# Nanobody mutants against a Phyllobacteriaceae twin-arginine translocation pathway signal protein

Target sequence: MSLALSRRSFLASASAAAVVATMPAGGAALAASPASAPAAVLPAFVVGTPGEYDWHAYVAENAEQAFRMWVQDRGDDECEFDPEFVTRMPAWDGRDPDTIRPADWLRADLGHCCERCGYETHSDSGAQIVAGEVVCEECLTFADRVLCDPEDALDDLINRIADEGEEDTREWLEGAGHWRLAEADLWPKALAAVAAGDAA

Starting nanobody, numbered sequentially along the chain: EVQLVESGGGLVQPGGSLTLSCAASGFTYRIPYMAWYRQAPGKKRELVAGVLFSGSTGYMDSVKGRFTISRDNAKNSVYLQMNSLRAEDTAVYYCAAEVPDSSANLDSYWGQGTLVTVSS

Computed backbone of the complex, before any changes:
Amino acid sequence: MSLALSRRSFLASASAAAVVATMPAGGAALAASPASAPAAVLPAFVVGTPGEYDWHAYVAENAEQAFRMWVQDRGDDECEFDPEFVTRMPAWDGRDPDTIRPADWLRADLGHCCERCGYETHSDSGAQIVAGEVVCEECLTFADRVLCDPEDALDDLINRIADEGEEDTREWLEGAGHWRLAEADLWPKALAAVAAGDAA
Amino acid sequence: EVQLVESGGGLVQPGGSLTLSCAASGFTYRIPYMAWYRQAPGKKRELVAGVLFSGSTGYMDSVKGRFTISRDNAKNSVYLQMNSLRAEDTAVYYCAAEVPDSSANLDSYWGQGTLVTVSS
């Protein structure tokens, strides 16, 4: 299972038709088996078409092997290795690619599309992982913030009350159907924090 | 498949204590918020106390100092320790879980309730 693959991995099954042009002296070191990762830690790579969203993670002995695995997974004709398609990911060395989640991609500062609006987003733009899906900052709701990070949700409430007032913020929560998430704990704490900040 | 099961209710004298328990099962993701509500005869259901996954708690004024909410995230369970019980605490107590779905709608799940009667 690949984190970015569910919807877009099938976009570019096409025309990377390549003629295998050359043979390295000494043959097929490049055909090394992708055997289960024993005691040796295999390097991790991300392979995909530059500028496209067909990227997948691999562990392989080298970049060229990772590229060939990607070509094979796509069902394309063999094509010539292009290092622009391959990015080294040391943080994922030795890791089973099927365990790499949207959160790992986001933490590695790789682009991922927001599940709600479809725009590409990154962690440095405030994107979060909500129930296993990448959500950009603009699409995050109060409920999402409570799920991901209750202290961030509290900060959001504090800022809204300070900027827009208690009544308008309460109406916002009720209109979204999120009031019950705040009622017992976050709301009283946010009110107290605003009052304390006003005194400071 | 999703279930919340309350237990621990019963008859108790004023000044007594009870512990309510609620076990949650069938949830795919962590439950960000769990709470206890109560409904006395002829009254609307009202919040009693809530607890976030982080362990942060909040209480309504009527129970502050007498009730303690806690949760065990490994068991997906929430507890309400009720001390210094009064006649006005008599109600059916409901466990609730609030979980956002992937489209940001809030799904509320409720148990069937457990009766607490405070009477001499």

All structures and binding outcomes here are computational predictions, and none has been measured.

## Y33F

Binder Y33, in CDR1, rests against target L181. Is Y33F expected to compromise binding relative to the parent, the best design so far?

Prediction: Yes, it compromises it, and the starting design remains the parent. The mutant has no reliable pose, and the old contact does not explain why removing the hydroxyl hurts.

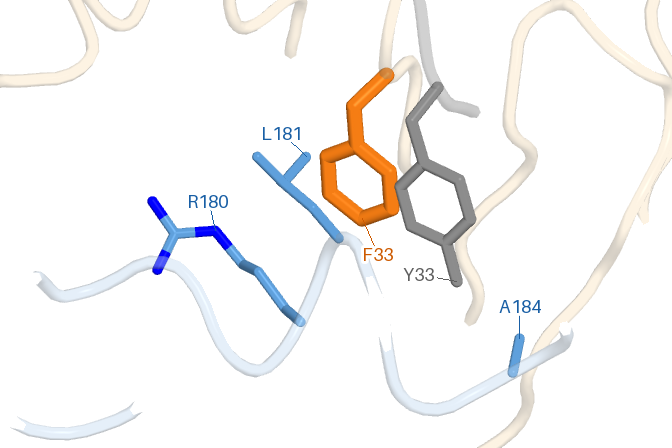
Y33F beside target R180, L181 and A184, with the old side chain gray, the new one orange and target residues blue. These views use one predicted model apiece and draw its polar contacts as dashes; only those that persist from model to model count as bonds in the text.

## E98Q

Binder E98, in CDR3, forms a salt bridge with target R180 and lies against R180 and L181. Does E98Q weaken the modelled interaction?

Prediction: Yes, it weakens it. The mutant cannot be placed with confidence. Glutamine is similar in size but neutral, so losing the salt bridge is the likely cause.

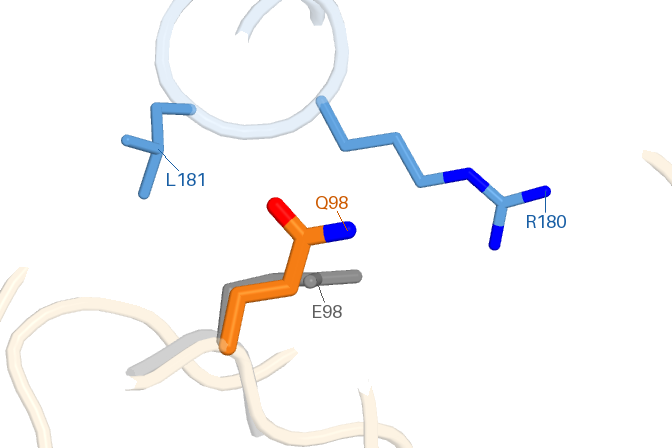
E98Q beside target R180 and L181.

## Y33W

Binder Y33 contacts target L181. Does Y33W improve predicted binding?

Prediction: No, it binds worse. Its pose is uncertain, but the bulkier indole ring may fit poorly beside target L181.

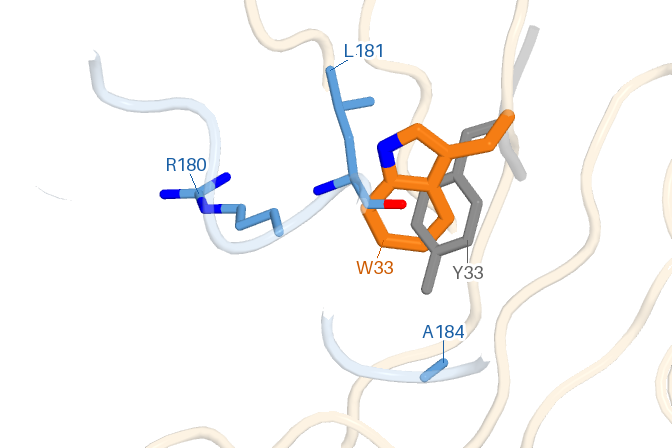
Y33W near target R180, L181 and A184.

## S108G

Binder S108, in CDR3, hydrogen-bonds to target R180. With S108G, would you expect a stronger or weaker binder?

Prediction: Weaker. No dependable pose emerges. Glycine has no hydroxyl to offer the arginine and may also loosen the loop.

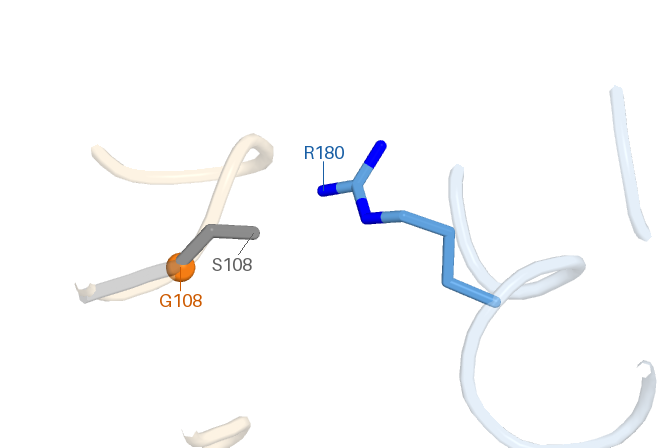
S108G overlaid on the parent's pose, beside target R180.

## Y33L+T57H

Binder Y33 leans on target L181, while T57, in CDR2, only grazes target D185 and K189. Does Y33L+T57H weaken predicted binding?

Prediction: No, it strengthens it greatly, and this mutant becomes the parent. L33 keeps the contact with target L181, and H57 stays peripheral. A compact aliphatic side chain may fit the target's leucine better than a ring does, but neither mutation is tested alone, so the credit belongs to the pair.

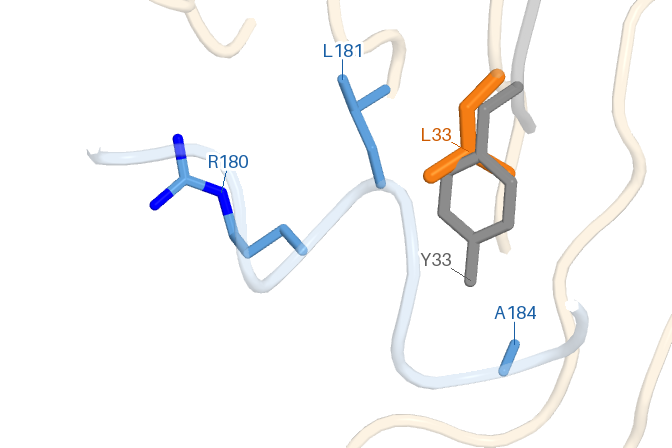
Y33L beside target R180, L181 and A184.

## L106K

Binder L106, in CDR3, nestles against target G177, H178 and L181. Is L106K expected to compromise binding relative to the parent?

Prediction: Yes, severely. The mutant lacks a trustworthy pose. Lysine probably spoils a nonpolar contact while bringing positive charge close to target R180.

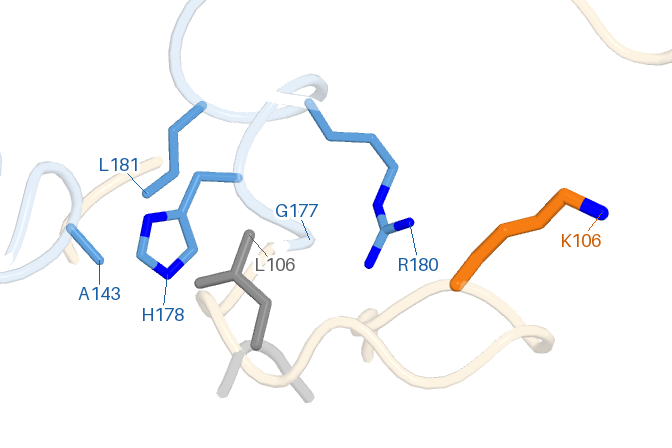
L106K overlaid on the parent's pose, among target A143, G177, H178, R180 and L181.

## P100L

Binder P100, in CDR3, sits against target A143. Does P100L weaken the modelled interaction?

Prediction: No, the interaction tightens, and P100L is carried forward. L100 itself only brushes target V130, A143, D144 and L147. Elsewhere, binder L33, F53 and E98 gain contacts with target R180, L147 and L181, respectively. Binder R30 loses its hydrogen bond to the target L147 backbone, and binder L52 and A104 part from target P150 and T141. The benefit may come from the interface resettling once proline no longer constrains the loop.

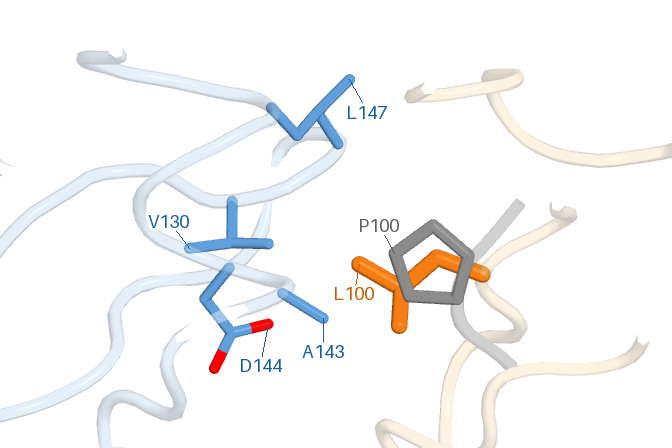
P100L near target V130, A143, D144 and L147.

## S56N

Binder S56, in CDR2, hydrogen-bonds to target D185 and K189. Is S56N predicted to make the nanobody bind better?

Prediction: No, binding stays about the same, and the parent keeps serine. N56 retains the bond to target D185, loses the one to K189 and gains contact with P150, changes that plausibly cancel out.

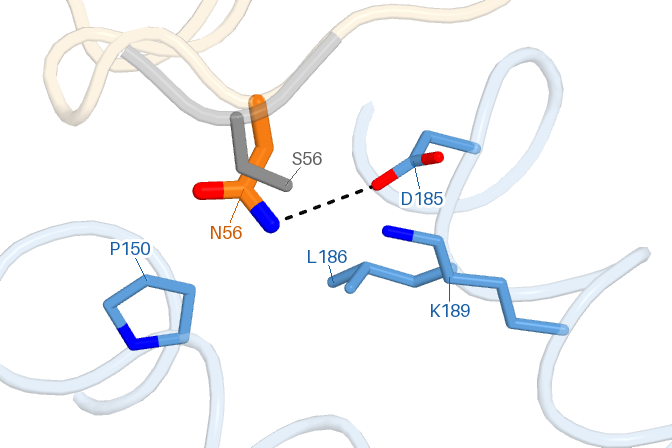
S56N among target P150, D185, L186 and K189.

## F53Y+G58K

In the binder's CDR2, F53 lies against target L147, and G58 lightly touches target A184 and D185. Would you expect F53Y+G58K to give a stronger or weaker binder?

Prediction: Much weaker. No reliable pose is available. Lysine may crowd the space by the glycine, or the added hydroxyl may suit a nonpolar patch poorly; this mutant cannot separate the two.

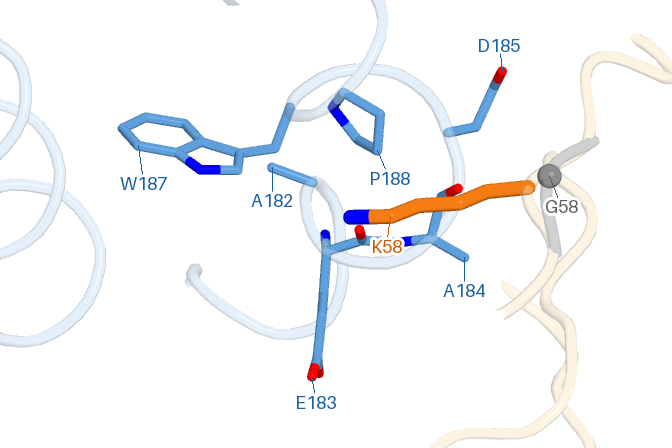
G58K overlaid on the parent's pose, near target residues including E183, A184 and D185.

## Y29F+S108W

Binder Y29, in CDR1, contacts target A131, and binder S108 hydrogen-bonds to target R180. Does Y29F+S108W weaken computed binding?

Prediction: Yes, by a wide margin. F29 still meets target A131, while W108 lies against R180 without the hydrogen bond. Binder E98 also loses its packing against target R180, as does binder L106 against L181. Tryptophan's bulk may displace these neighbors, though Y29F could contribute.

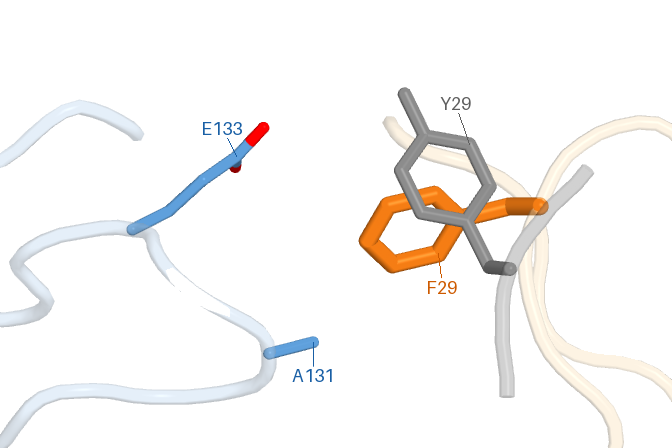
Y29F beside target A131 and E133.

## L33E+S108E

Binder L33 touches target R180 and L181, and binder S108 hydrogen-bonds to that same arginine. Is L33E+S108E expected to compromise binding relative to the parent?

Prediction: Yes, badly. E33 keeps only the contact with target L181. E108 forms a salt bridge with target R180, and binder Y29 gains a hydrogen bond to the target A131 backbone and contact with L147. These gains do not explain the outcome. Burying charge against a leucine, or clustering carboxylates around binder E98, may outweigh them.

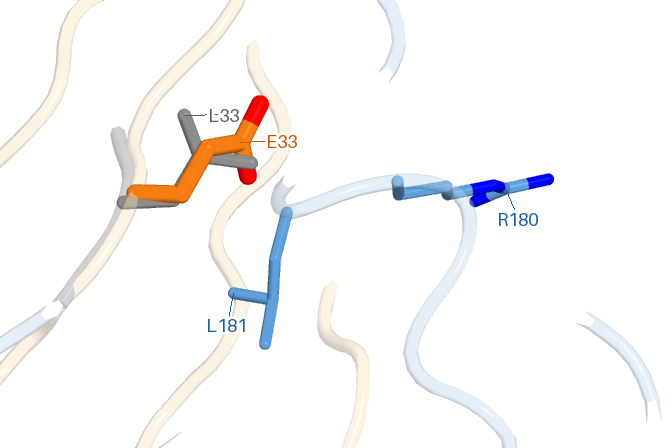
L33E beside target R180 and L181.

## G58V

Binder G58 makes only glancing contact with target A184 and D185. Does G58V weaken the modelled interaction?

Prediction: Yes, it weakens it sharply. The mutant cannot be positioned reliably. There may be no room for a side chain here, or the backbone may need glycine's flexibility. A residue with little contact is not necessarily free to change.

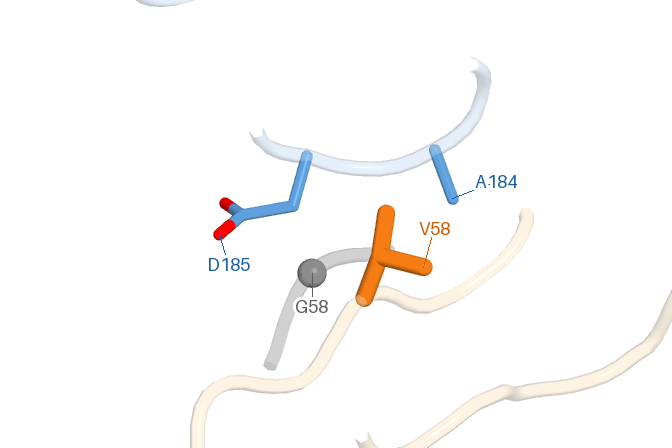
G58V near target A184 and D185.

## G58N+L100D

Binder G58 skims target A184 and D185, and binder L100 brushes target V130, A143, D144 and L147. Does G58N+L100D improve predicted binding?

Prediction: No, it binds far worse. The pose is uncertain. Losing glycine may be enough, as G58V suggests, but the new aspartate could also be repelled by target D144.

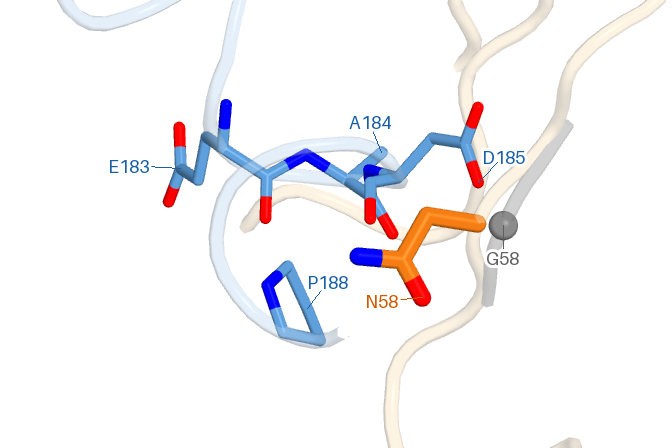
G58N overlaid on the parent's pose, near target E183, A184, D185 and P188.

## A104F+L106I

In the binder's CDR3, A104 just reaches target R116 and D144, while L106 rests on target H178 and L181. With A104F+L106I, would you expect a stronger or weaker binder?

Prediction: Weaker. F104 lies against target R116, and I106 touches target A143 as well as H178 and L181. These contacts do not account for the loss, and neither mutation can be singled out.

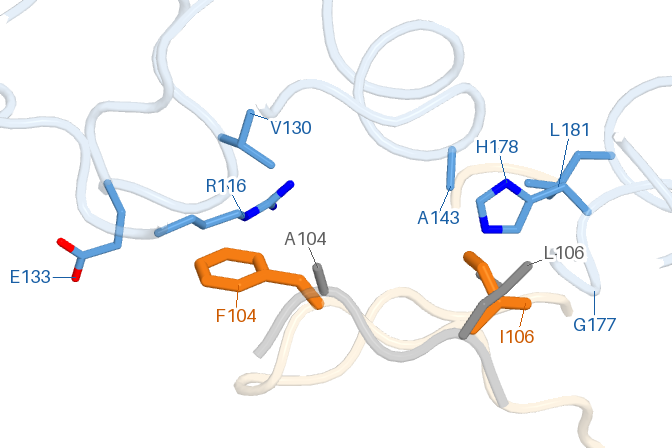
A104F+L106I among target residues including R116, A143, H178 and L181.

## P32L

Binder P32, in CDR1, contacts target L147. Does P32L weaken predicted binding?

Prediction: No, it strengthens it, and the mutant becomes the parent. L32 reaches target A143, L147 and L181. Binder Y29 gains contact with target L147, and binder F53 with V146 and P150, although binder L33 loses target R180. Leucine probably fills the space between nonpolar helical surfaces better than proline does.

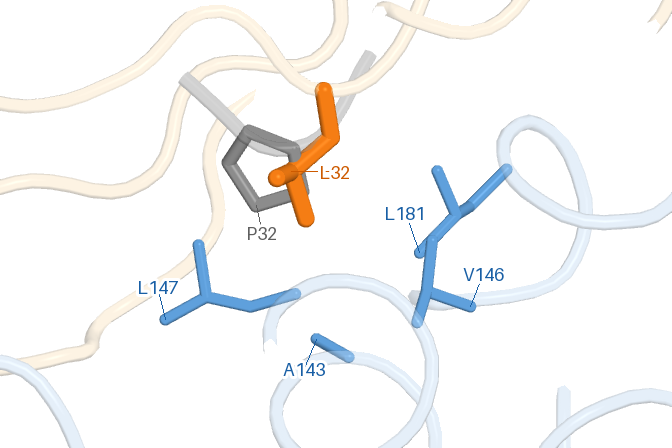
P32L among target A143, V146, L147 and L181.

## P32L+Y33L+T57H+P100L

The best design overall combines these mutations. It is predicted to bind far better than the starting nanobody, and its interface is modelled with confidence.

Final sequence: EVQLVESGGGLVQPGGSLTLSCAASGFTYRILLMAWYRQAPGKKRELVAGVLFSGSHGYMDSVKGRFTISRDNAKNSVYLQMNSLRAEDTAVYYCAAEVLDSSANLDSYWGQGTLVTVSS

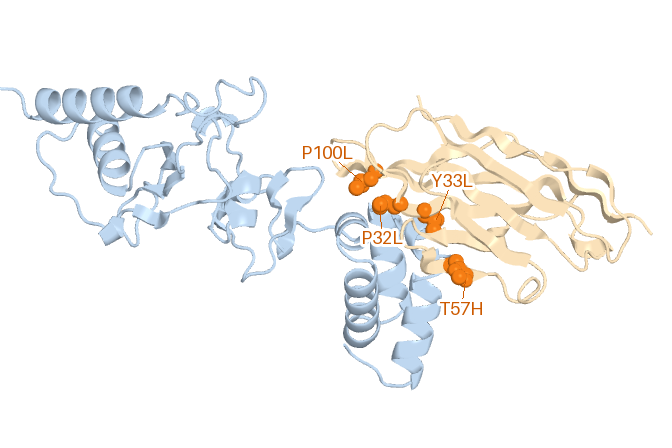
The final complex, with the target pale blue, the binder pale orange and side chains that differ from the start as orange spheres.

## What this target wants from a binder

The predictions favor nonpolar side chains against the helical patch formed by target A143, V146, L147, P150, L181 and L186. Binder leucines at 32, 33, 52, 100 and 106 cover it, together with F53. Leucine does better than proline at 32 and 100, while its advantage at 33 is seen only alongside T57H.

Around that patch, they favor matched polar partners. Target R180 pairs with a carboxylate at binder 98 and a small hydroxyl at 108. Target D185 pairs with a small hydrogen-bonding residue at binder 56, where serine and asparagine fare alike. Binder 58 is best left as glycine.

On the binder, the predictions argue against aromatic rings at 33, neutralizing E98, removing the S108 side chain and placing lysine at 106. Acidic residues at 33, 100 or 108 and bulk at 104 or 108 also look unfavorable, though that evidence comes only from paired mutations.